# Editing a minibinder against an archaeal DUF424 domain-containing protein

Target, a DUF424 domain-containing protein from Archaea: MKGFNLFSRVFKAHGSNVLACCDKELLGKTVQDGEISIEARKGFYGSRKTSEKQLAGMLQEADNINLLGTKAVGVALKQGLIKEGDIIRIGMVPHVQIYKLPV

Starting minibinder: MRYLVVPPRRYRPFRRDDPDFEAEARAEARRREREIERAGRELGVSRRVWEAVLRAFRIYADVAIEAGQAAVLPSNPEEVFKRFLESR

Here is the predicted structure of the unmutated complex.
């Protein structure tokens, strides 16, 4: 797949579908903003090569979603899953966690 | 609406090279669970709702900790529940 700009991984845990996705350039790197830092570990965010179109479909199926980076978060914004106010920033890097609740 | 967006707050990172990483991460996750429950009770959120949030958080934390990923957790659970109440 040549048009990918994301890495992702899906976990099946406790009857739930957990999706982790980050921008391609972030995998394996540490994002830092003062005392906050997050390493985009391959074992969590990767290493499945993923396009934005594929992520859009995966977001519909996932119950628990973790997105790191402008491109990954941008897909969720375009789908209306989140608002700008839901996003935290670690330096310049946006991050969001989404729980889909059966209530 | 069935979505709850968890707006995490900044918090101190785990030390990834700590030999007790998993134990410390799980202890922190348990502290966060208590914070989530307390906030839900204080804001009068139904038991069904805050139990659903706790279940979702536990699943995330379990997956993330096993993968060695530091979790970005809400440091203000009241804001999580206020957003849920507003989104209904």

Nothing was measured in a lab: the structures and the effect of each edit are all computed predictions.

## Around target F44 and R41

The first candidate changed A to L at position 70, a binder loop residue with no steady target contact. The edit was predicted to be neutral, and the starting design remained the parent. Leucine made no lasting contact either, so its extra hydrophobic surface apparently had nothing to cover.

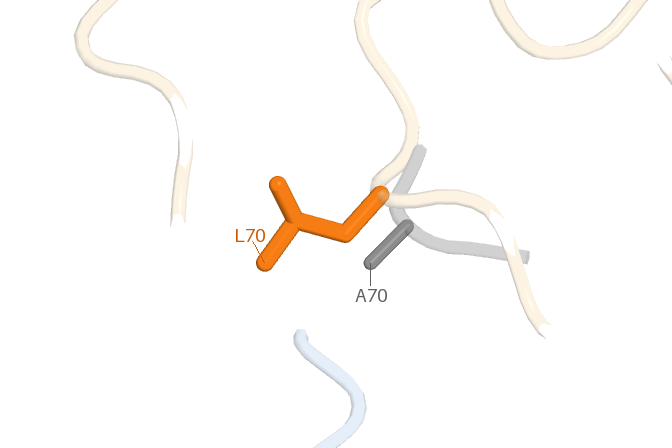
A to L at binder position 70, with the old side chain gray and the new one orange; target residues, blue in the close-ups, are too distant to appear here. Here and below, any dashes link polar atoms that lie close in one sampled model; the text counts only contacts that most of the models share.

The next candidate paired L to V at position 4 with R to D at position 16. Binder L4, in strand 1, hydrogen-bonded backbone to backbone with target Y99 and touched L101, while the binder's loop residue R16 lay against the like-charged target R41. Predicted binding was about the same, and neither edit was kept. D16 formed a salt bridge with R41 but sat near the negative target E39, and V4 only grazed target Q97. Gains and losses may have cancelled.

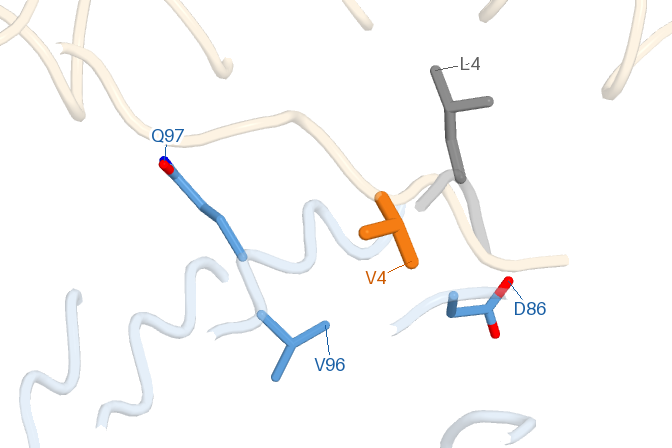
L to V at binder position 4, with target D86, V96 and Q97.

In helix 2, binder A67 rested on target F44. Changing A to V at position 67 was predicted to be harmless but no help, so the parent stood. Valine reached target F11 and G43 as well as F44. The site seemed to have room for a larger nonpolar group without rewarding it.

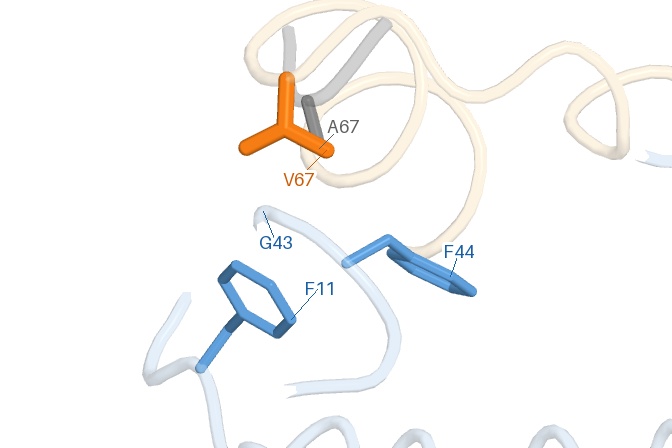
A to V at binder position 67, with target F11, G43 and F44.

Two helix 2 edits came together, F to W at position 57 and V to E at position 63. Binder F57 had leaned on target Y99, and V63 sat among target F11, V18 and F44. This candidate ranked far lower and was dropped. W57 had no stable contact, and E63 left F11 and V18, staying by F44 and forming a salt bridge with target R41. A charge is generally costly in a hydrophobic patch, although the loss at position 57 could also explain the result.

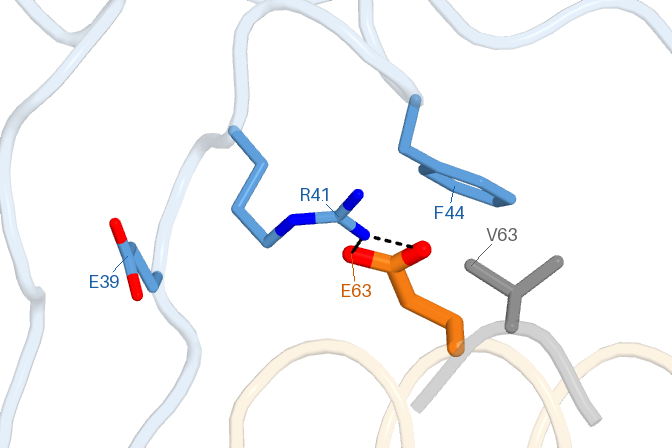
V to E at binder position 63, with target E39, R41 and F44.

Another candidate combined R to W at position 16 with A to M at position 64. Binder R16 lay on target R41, and A64, in helix 2, only brushed target F44. Predicted affinity decreased, and the parent was retained. W16 kept the R41 contact and M64 settled against F44, but binder R55 and A56 lost hydrogen bonds to target H14 and N64. The added bulk may have shifted the helix, though neither edit was tested alone.

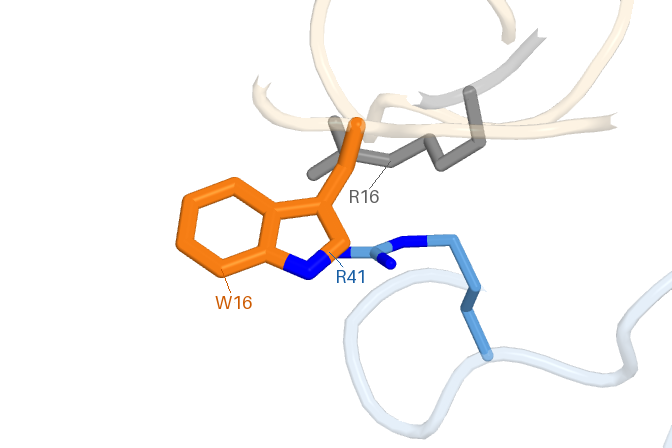
R to W at binder position 16, with target R41.

Y to N at position 60 removed a helix 2 ring that touched target F44, N66 and Q97 and hydrogen-bonded to N66. The candidate ranked level with the parent and was not adopted. N60 hydrogen-bonded to target N64 and touched Y99. With polar and aromatic neighbours both available, a small amide could apparently find substitute partners.

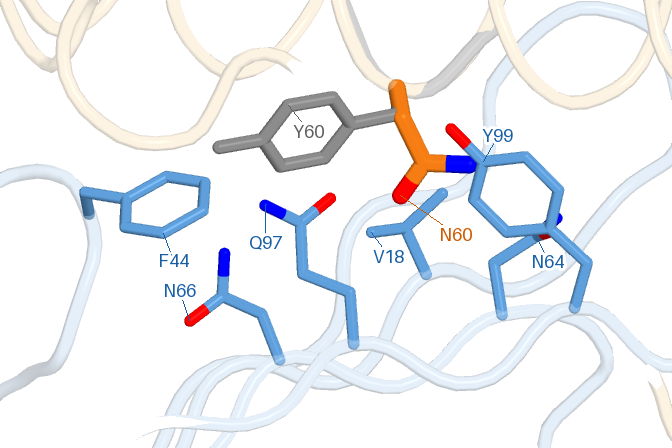
Y to N at binder position 60, with target F44, N64, N66, Q97 and Y99.

## The loops facing target H95

The binder's loop residue V72 touched target H95. With V to Q at position 72, predicted binding was stronger, and this candidate became the parent. Glutamine lay along target I38 and hydrogen-bonded to Y45. Binder Y11 also gained contacts with target I88 and H95, including a hydrogen bond to the histidine. The longer, polar side chain may have helped both directly and by leaving H95 available to Y11.

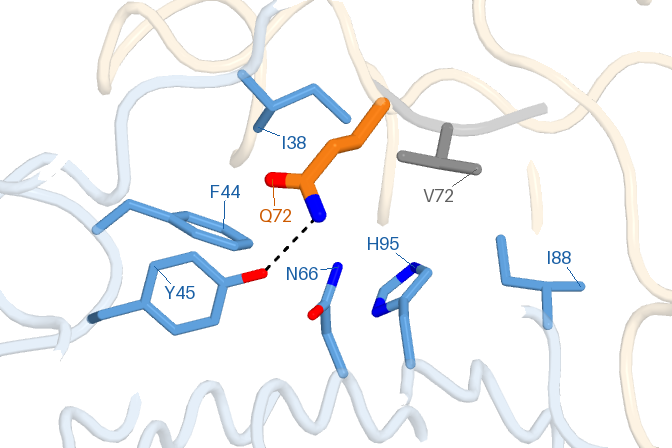
V to Q at binder position 72, with target I38, Y45 and H95.

Q to I at position 72 then replaced the glutamine that touched target I38 and bonded to Y45. This edit was predicted to be deleterious, so Q72 stayed. Isoleucine touched I38 and H95 but could not make the Y45 hydrogen bond, and binder Y11 lost its own bond to H95. Both branched hydrophobic residues tried here sat on H95 and ranked below glutamine, which suggests that a polar tip suited the site better.

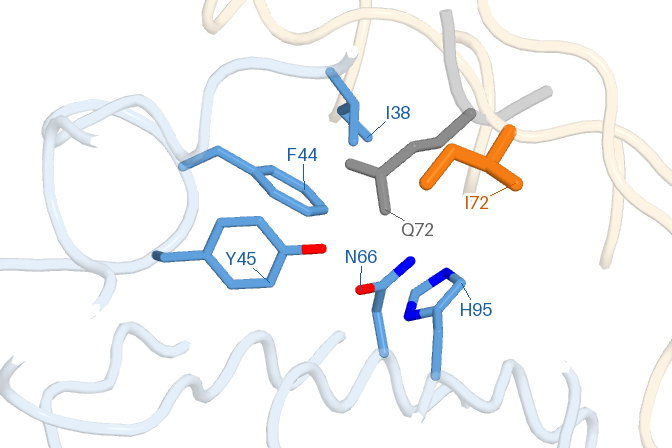
Q to I at binder position 72, with target I38, Y45 and H95.

The following candidate carried V to N at position 6 and R to Y at position 16. Binder V6, just past strand 1, paired its backbone with target Q97 and touched Q97 and Y99, while R16 still faced target R41. Predicted affinity increased, and both edits joined Q72 in the new parent. N6 kept the backbone pairing, hydrogen-bonded to the backbone of target D86, H95 and Q97, and touched I88 and V96. Y16 lay against R41, and binder R9 gained a hydrogen bond to H95. An amide can satisfy exposed backbone groups as valine cannot, and tyrosine removed a pairing of like charges. Either could have contributed.

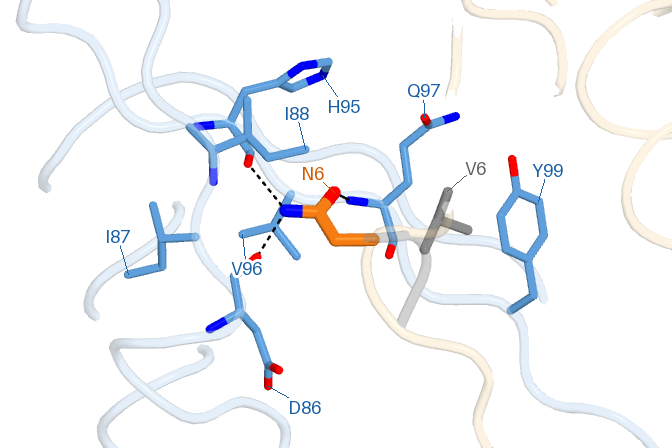
V to N at binder position 6, with target D86, I88, H95, V96 and Q97.

## Beside target N64 and Y99

One candidate changed Y to R at position 3 and A to N at position 56. Binder Y3, in strand 1, lay on target L81 and K100. A56, in helix 2, touched target Y99 and hydrogen-bonded through its backbone to N64. The pair was predicted to be harmful and was discarded. N56 still met N64 and Y99, but R3 touched target V103 and took over the backbone pairing with L101 from binder R2. The strand seemed to have slipped by one residue, though either edit could have caused the decline.

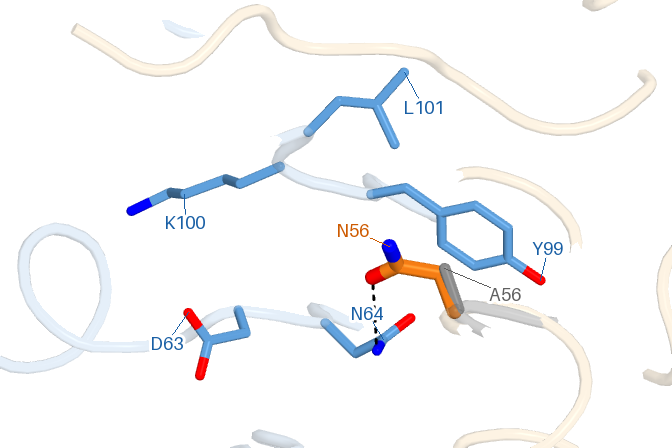
A to N at binder position 56, with target D63, N64, Y99, K100 and L101.

A to N at position 56 was also tried alone, replacing the alanine beside target N64 and Y99. Predicted binding was much weaker, and the parent kept A56. Asparagine only skimmed target D63, N64, K100 and L101, while binder N6 lost its hold on target D86 and I88. A side chain larger than a methyl group may have prevented the helix from seating closely.

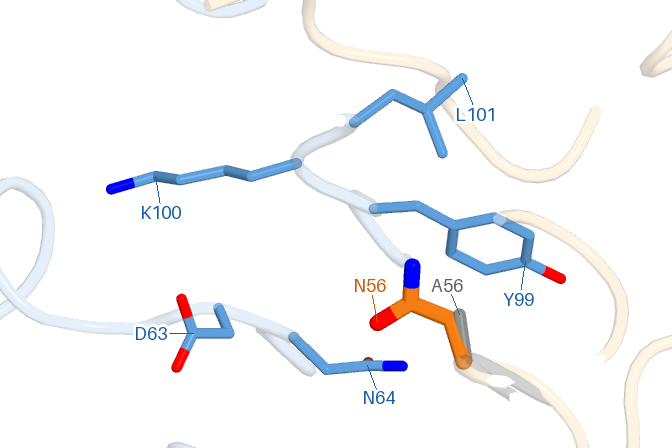
A to N at binder position 56 as a single edit, with target D63, N64, Y99, K100 and L101.

A to Y at position 56 put an aromatic ring at the same spot by target N64 and Y99. The candidate ranked far below the parent and was set aside. Y56 preserved both contacts, touched target K100 and L101, and hydrogen-bonded to the K100 backbone. Yet binder N6 again lost D86 and I88. The extra local contacts probably came at the expense of the wider fit.

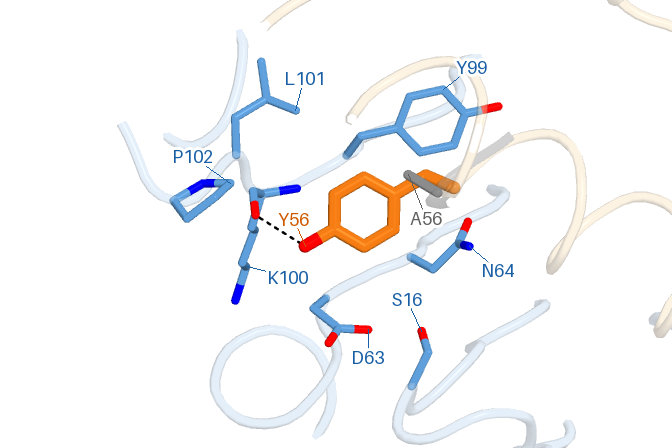
A to Y at binder position 56, with target N64, Y99, K100 and L101.

## The loop after strand 1

Binder Y11 nestled among target I36, I38, I90 and H95 and hydrogen-bonded to H95. Y to W at position 11 was predicted to be strongly deleterious and was not kept. Tryptophan touched only target S37, and binder N6 lost contacts too. The larger ring system, which lacks tyrosine's hydroxyl, apparently could not occupy the same site.

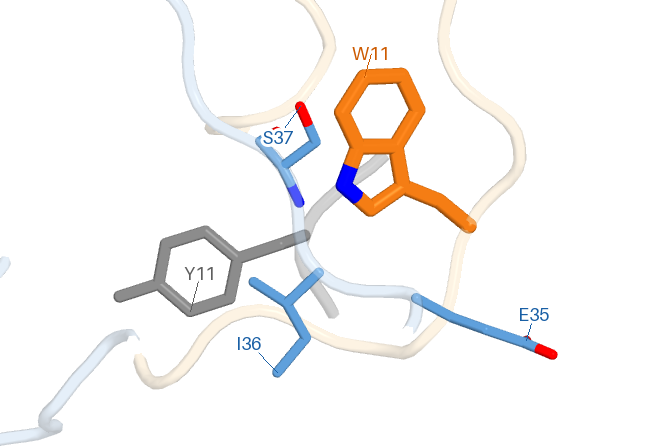
Y to W at binder position 11, with target E35, I36 and S37.

Y to F at position 16 removed just the hydroxyl from the binder ring lying on target R41. Predicted affinity fell, so tyrosine stayed. F16 had no persistent target contact, and binder N6 lost hydrogen bonds to target D86 and H95. The hydroxyl may have helped position the ring, but Y16 had shown no hydrogen bond to the target, so the contacts leave the reason uncertain.

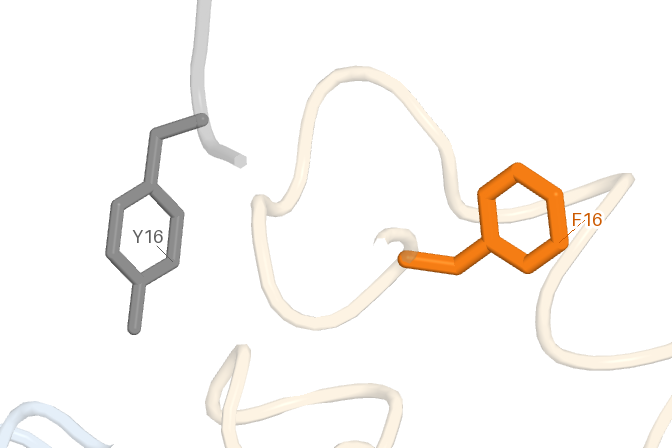
Y to F at binder position 16, with no target residue near enough to draw.

P to L at position 7 was combined with A to N at position 56. Both original binder residues touched target Y99, and A56 also bonded to N64. The candidate ranked lower and was rejected. L7 moved to target I88 while binder N6 lost that contact, and N56 retained the alanine's partners. Losing proline may have loosened the loop, but N56 was unfavorable alone, so leucine cannot be singled out.

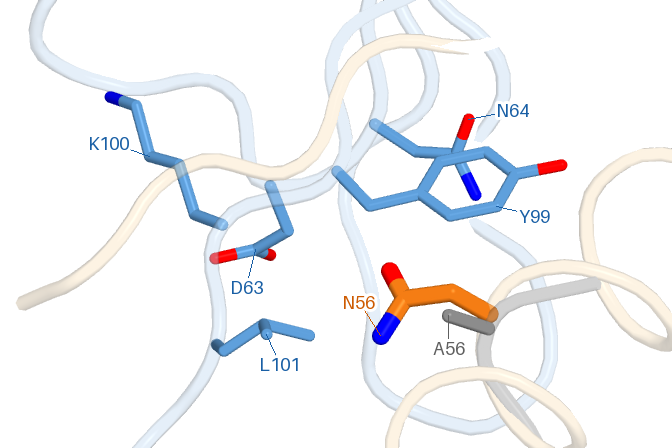
A to N at binder position 56, made alongside the position 7 edit, with target N64, Y99 and L101.

## Along helix 2 and strand 1

Binder I59, in helix 2, rested against target H14 and S16. After I to L at position 59, predicted affinity decreased sharply, and the parent was unchanged. Leucine touched target A13 and V18 instead, and binder N6 lost its contacts with target D86, I88 and H95. The two side chains are equal in size and similarly hydrophobic, so the position of the branch probably mattered.

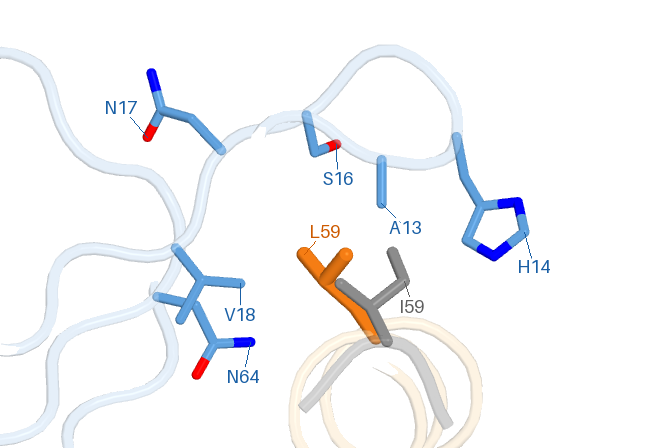
I to L at binder position 59, with target A13, H14, S16 and V18.

Neighbouring edits, A to N at position 56 and F to Y at position 57, altered two binder residues that touched target Y99, with A56 also bonded to N64. Together they were predicted to be very harmful, and neither was carried forward. Those local contacts survived, but binder L4 lost its side-chain contact with Y99 and N6 its bond to target H95. N56 alone had caused a similarly large fall, so this said little about Y57.

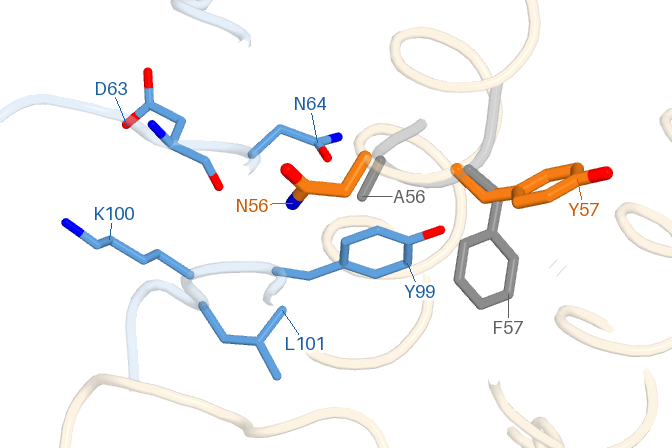
A to N at binder position 56 and F to Y at position 57, with target N64, Y99 and L101.

A further candidate joined L to V at position 4 with R to D at position 9. Binder L4 lay on target Y99 and paired with its backbone, and the loop residue R9 hydrogen-bonded to target H95 and Q97. Predicted binding was weaker, and the parent stood. V4 kept the backbone pairing and touched target L101, whereas D9 had no steady partner. Aspartate's short reach is a plausible cause, especially as V4 had appeared in a neutral candidate, but the edits were not separated.

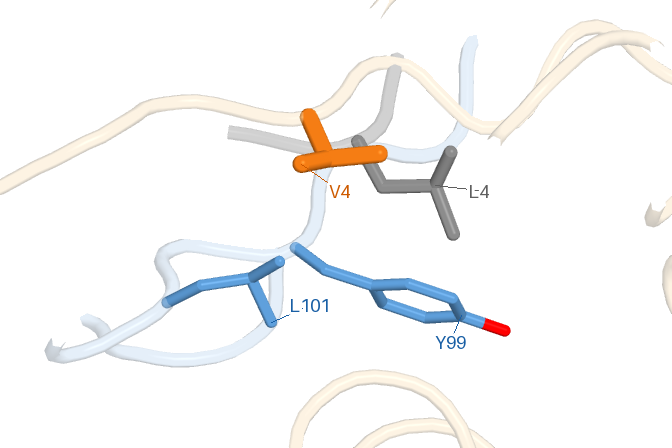
L to V at binder position 4, with target Y99 and L101.

R to D at position 48 reversed the charge of a helix 2 residue that touched target V103. The edit was predicted to be neutral and was not adopted. Aspartate scarcely reached V103, which suggests that this peripheral contact contributed little.

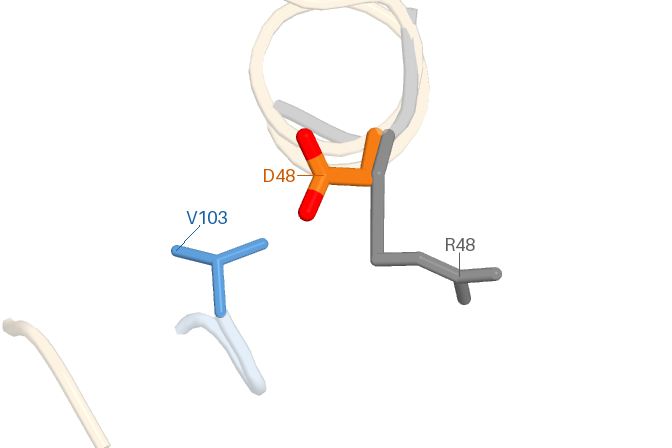
R to D at binder position 48, with target V103.

## The whole interface

The best design carried V to N at position 6, R to Y at position 16 and V to Q at position 72. It ranked far higher than the starting design, and its interface was predicted with confidence.

Final minibinder: MRYLVNPPRRYRPFRYDDPDFEAEARAEARRREREIERAGRELGVSRRVWEAVLRAFRIYADVAIEAGQAAQLPSNPEEVFKRFLESR

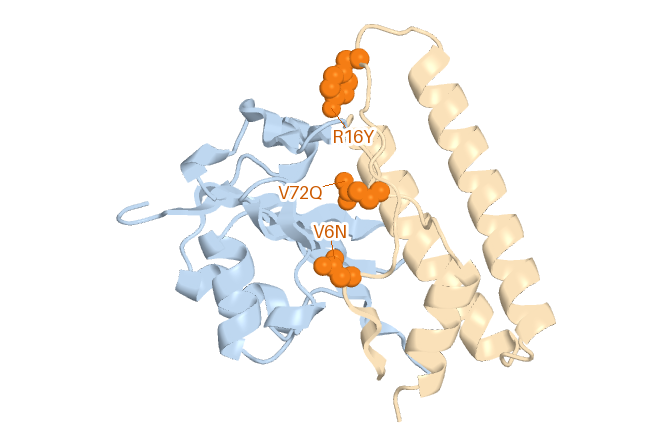
The final complex, with the target pale blue, the binder pale orange and the side chains that differ from the start as orange spheres.

The predictions favor a binder whose strand pairs with the target backbone at Q97, Y99 and L101, using binder positions 6, 4 and 2. In the loop that follows, they favor an asparagine at position 6 to bond with target backbone groups, an arginine at 9 to reach target H95 and Q97, and a tyrosine at 11 to fit among target I36, I38, I90 and H95. The evidence for positions 6 and 9 comes from paired edits, although N6 lost contacts in most of the later candidates that ranked lower. Tyrosine is favored over phenylalanine at binder position 16, against target R41. Glutamine is favored over valine or isoleucine at 72, even though its direct contacts were no longer evident in the final model.

On helix 2, the predictions favor a small alanine at position 56, isoleucine at 59 and, less certainly, a nonpolar residue at 63 facing target F11, V18 and F44. Binder positions 48, 60, 67 and 70 tolerated the edits tried without gaining from them. The changes to avoid are a larger side chain at 56, tryptophan at 11, leucine at 59 and probably a charge at 63. New local contacts were not enough to raise predicted affinity when contacts elsewhere were lost.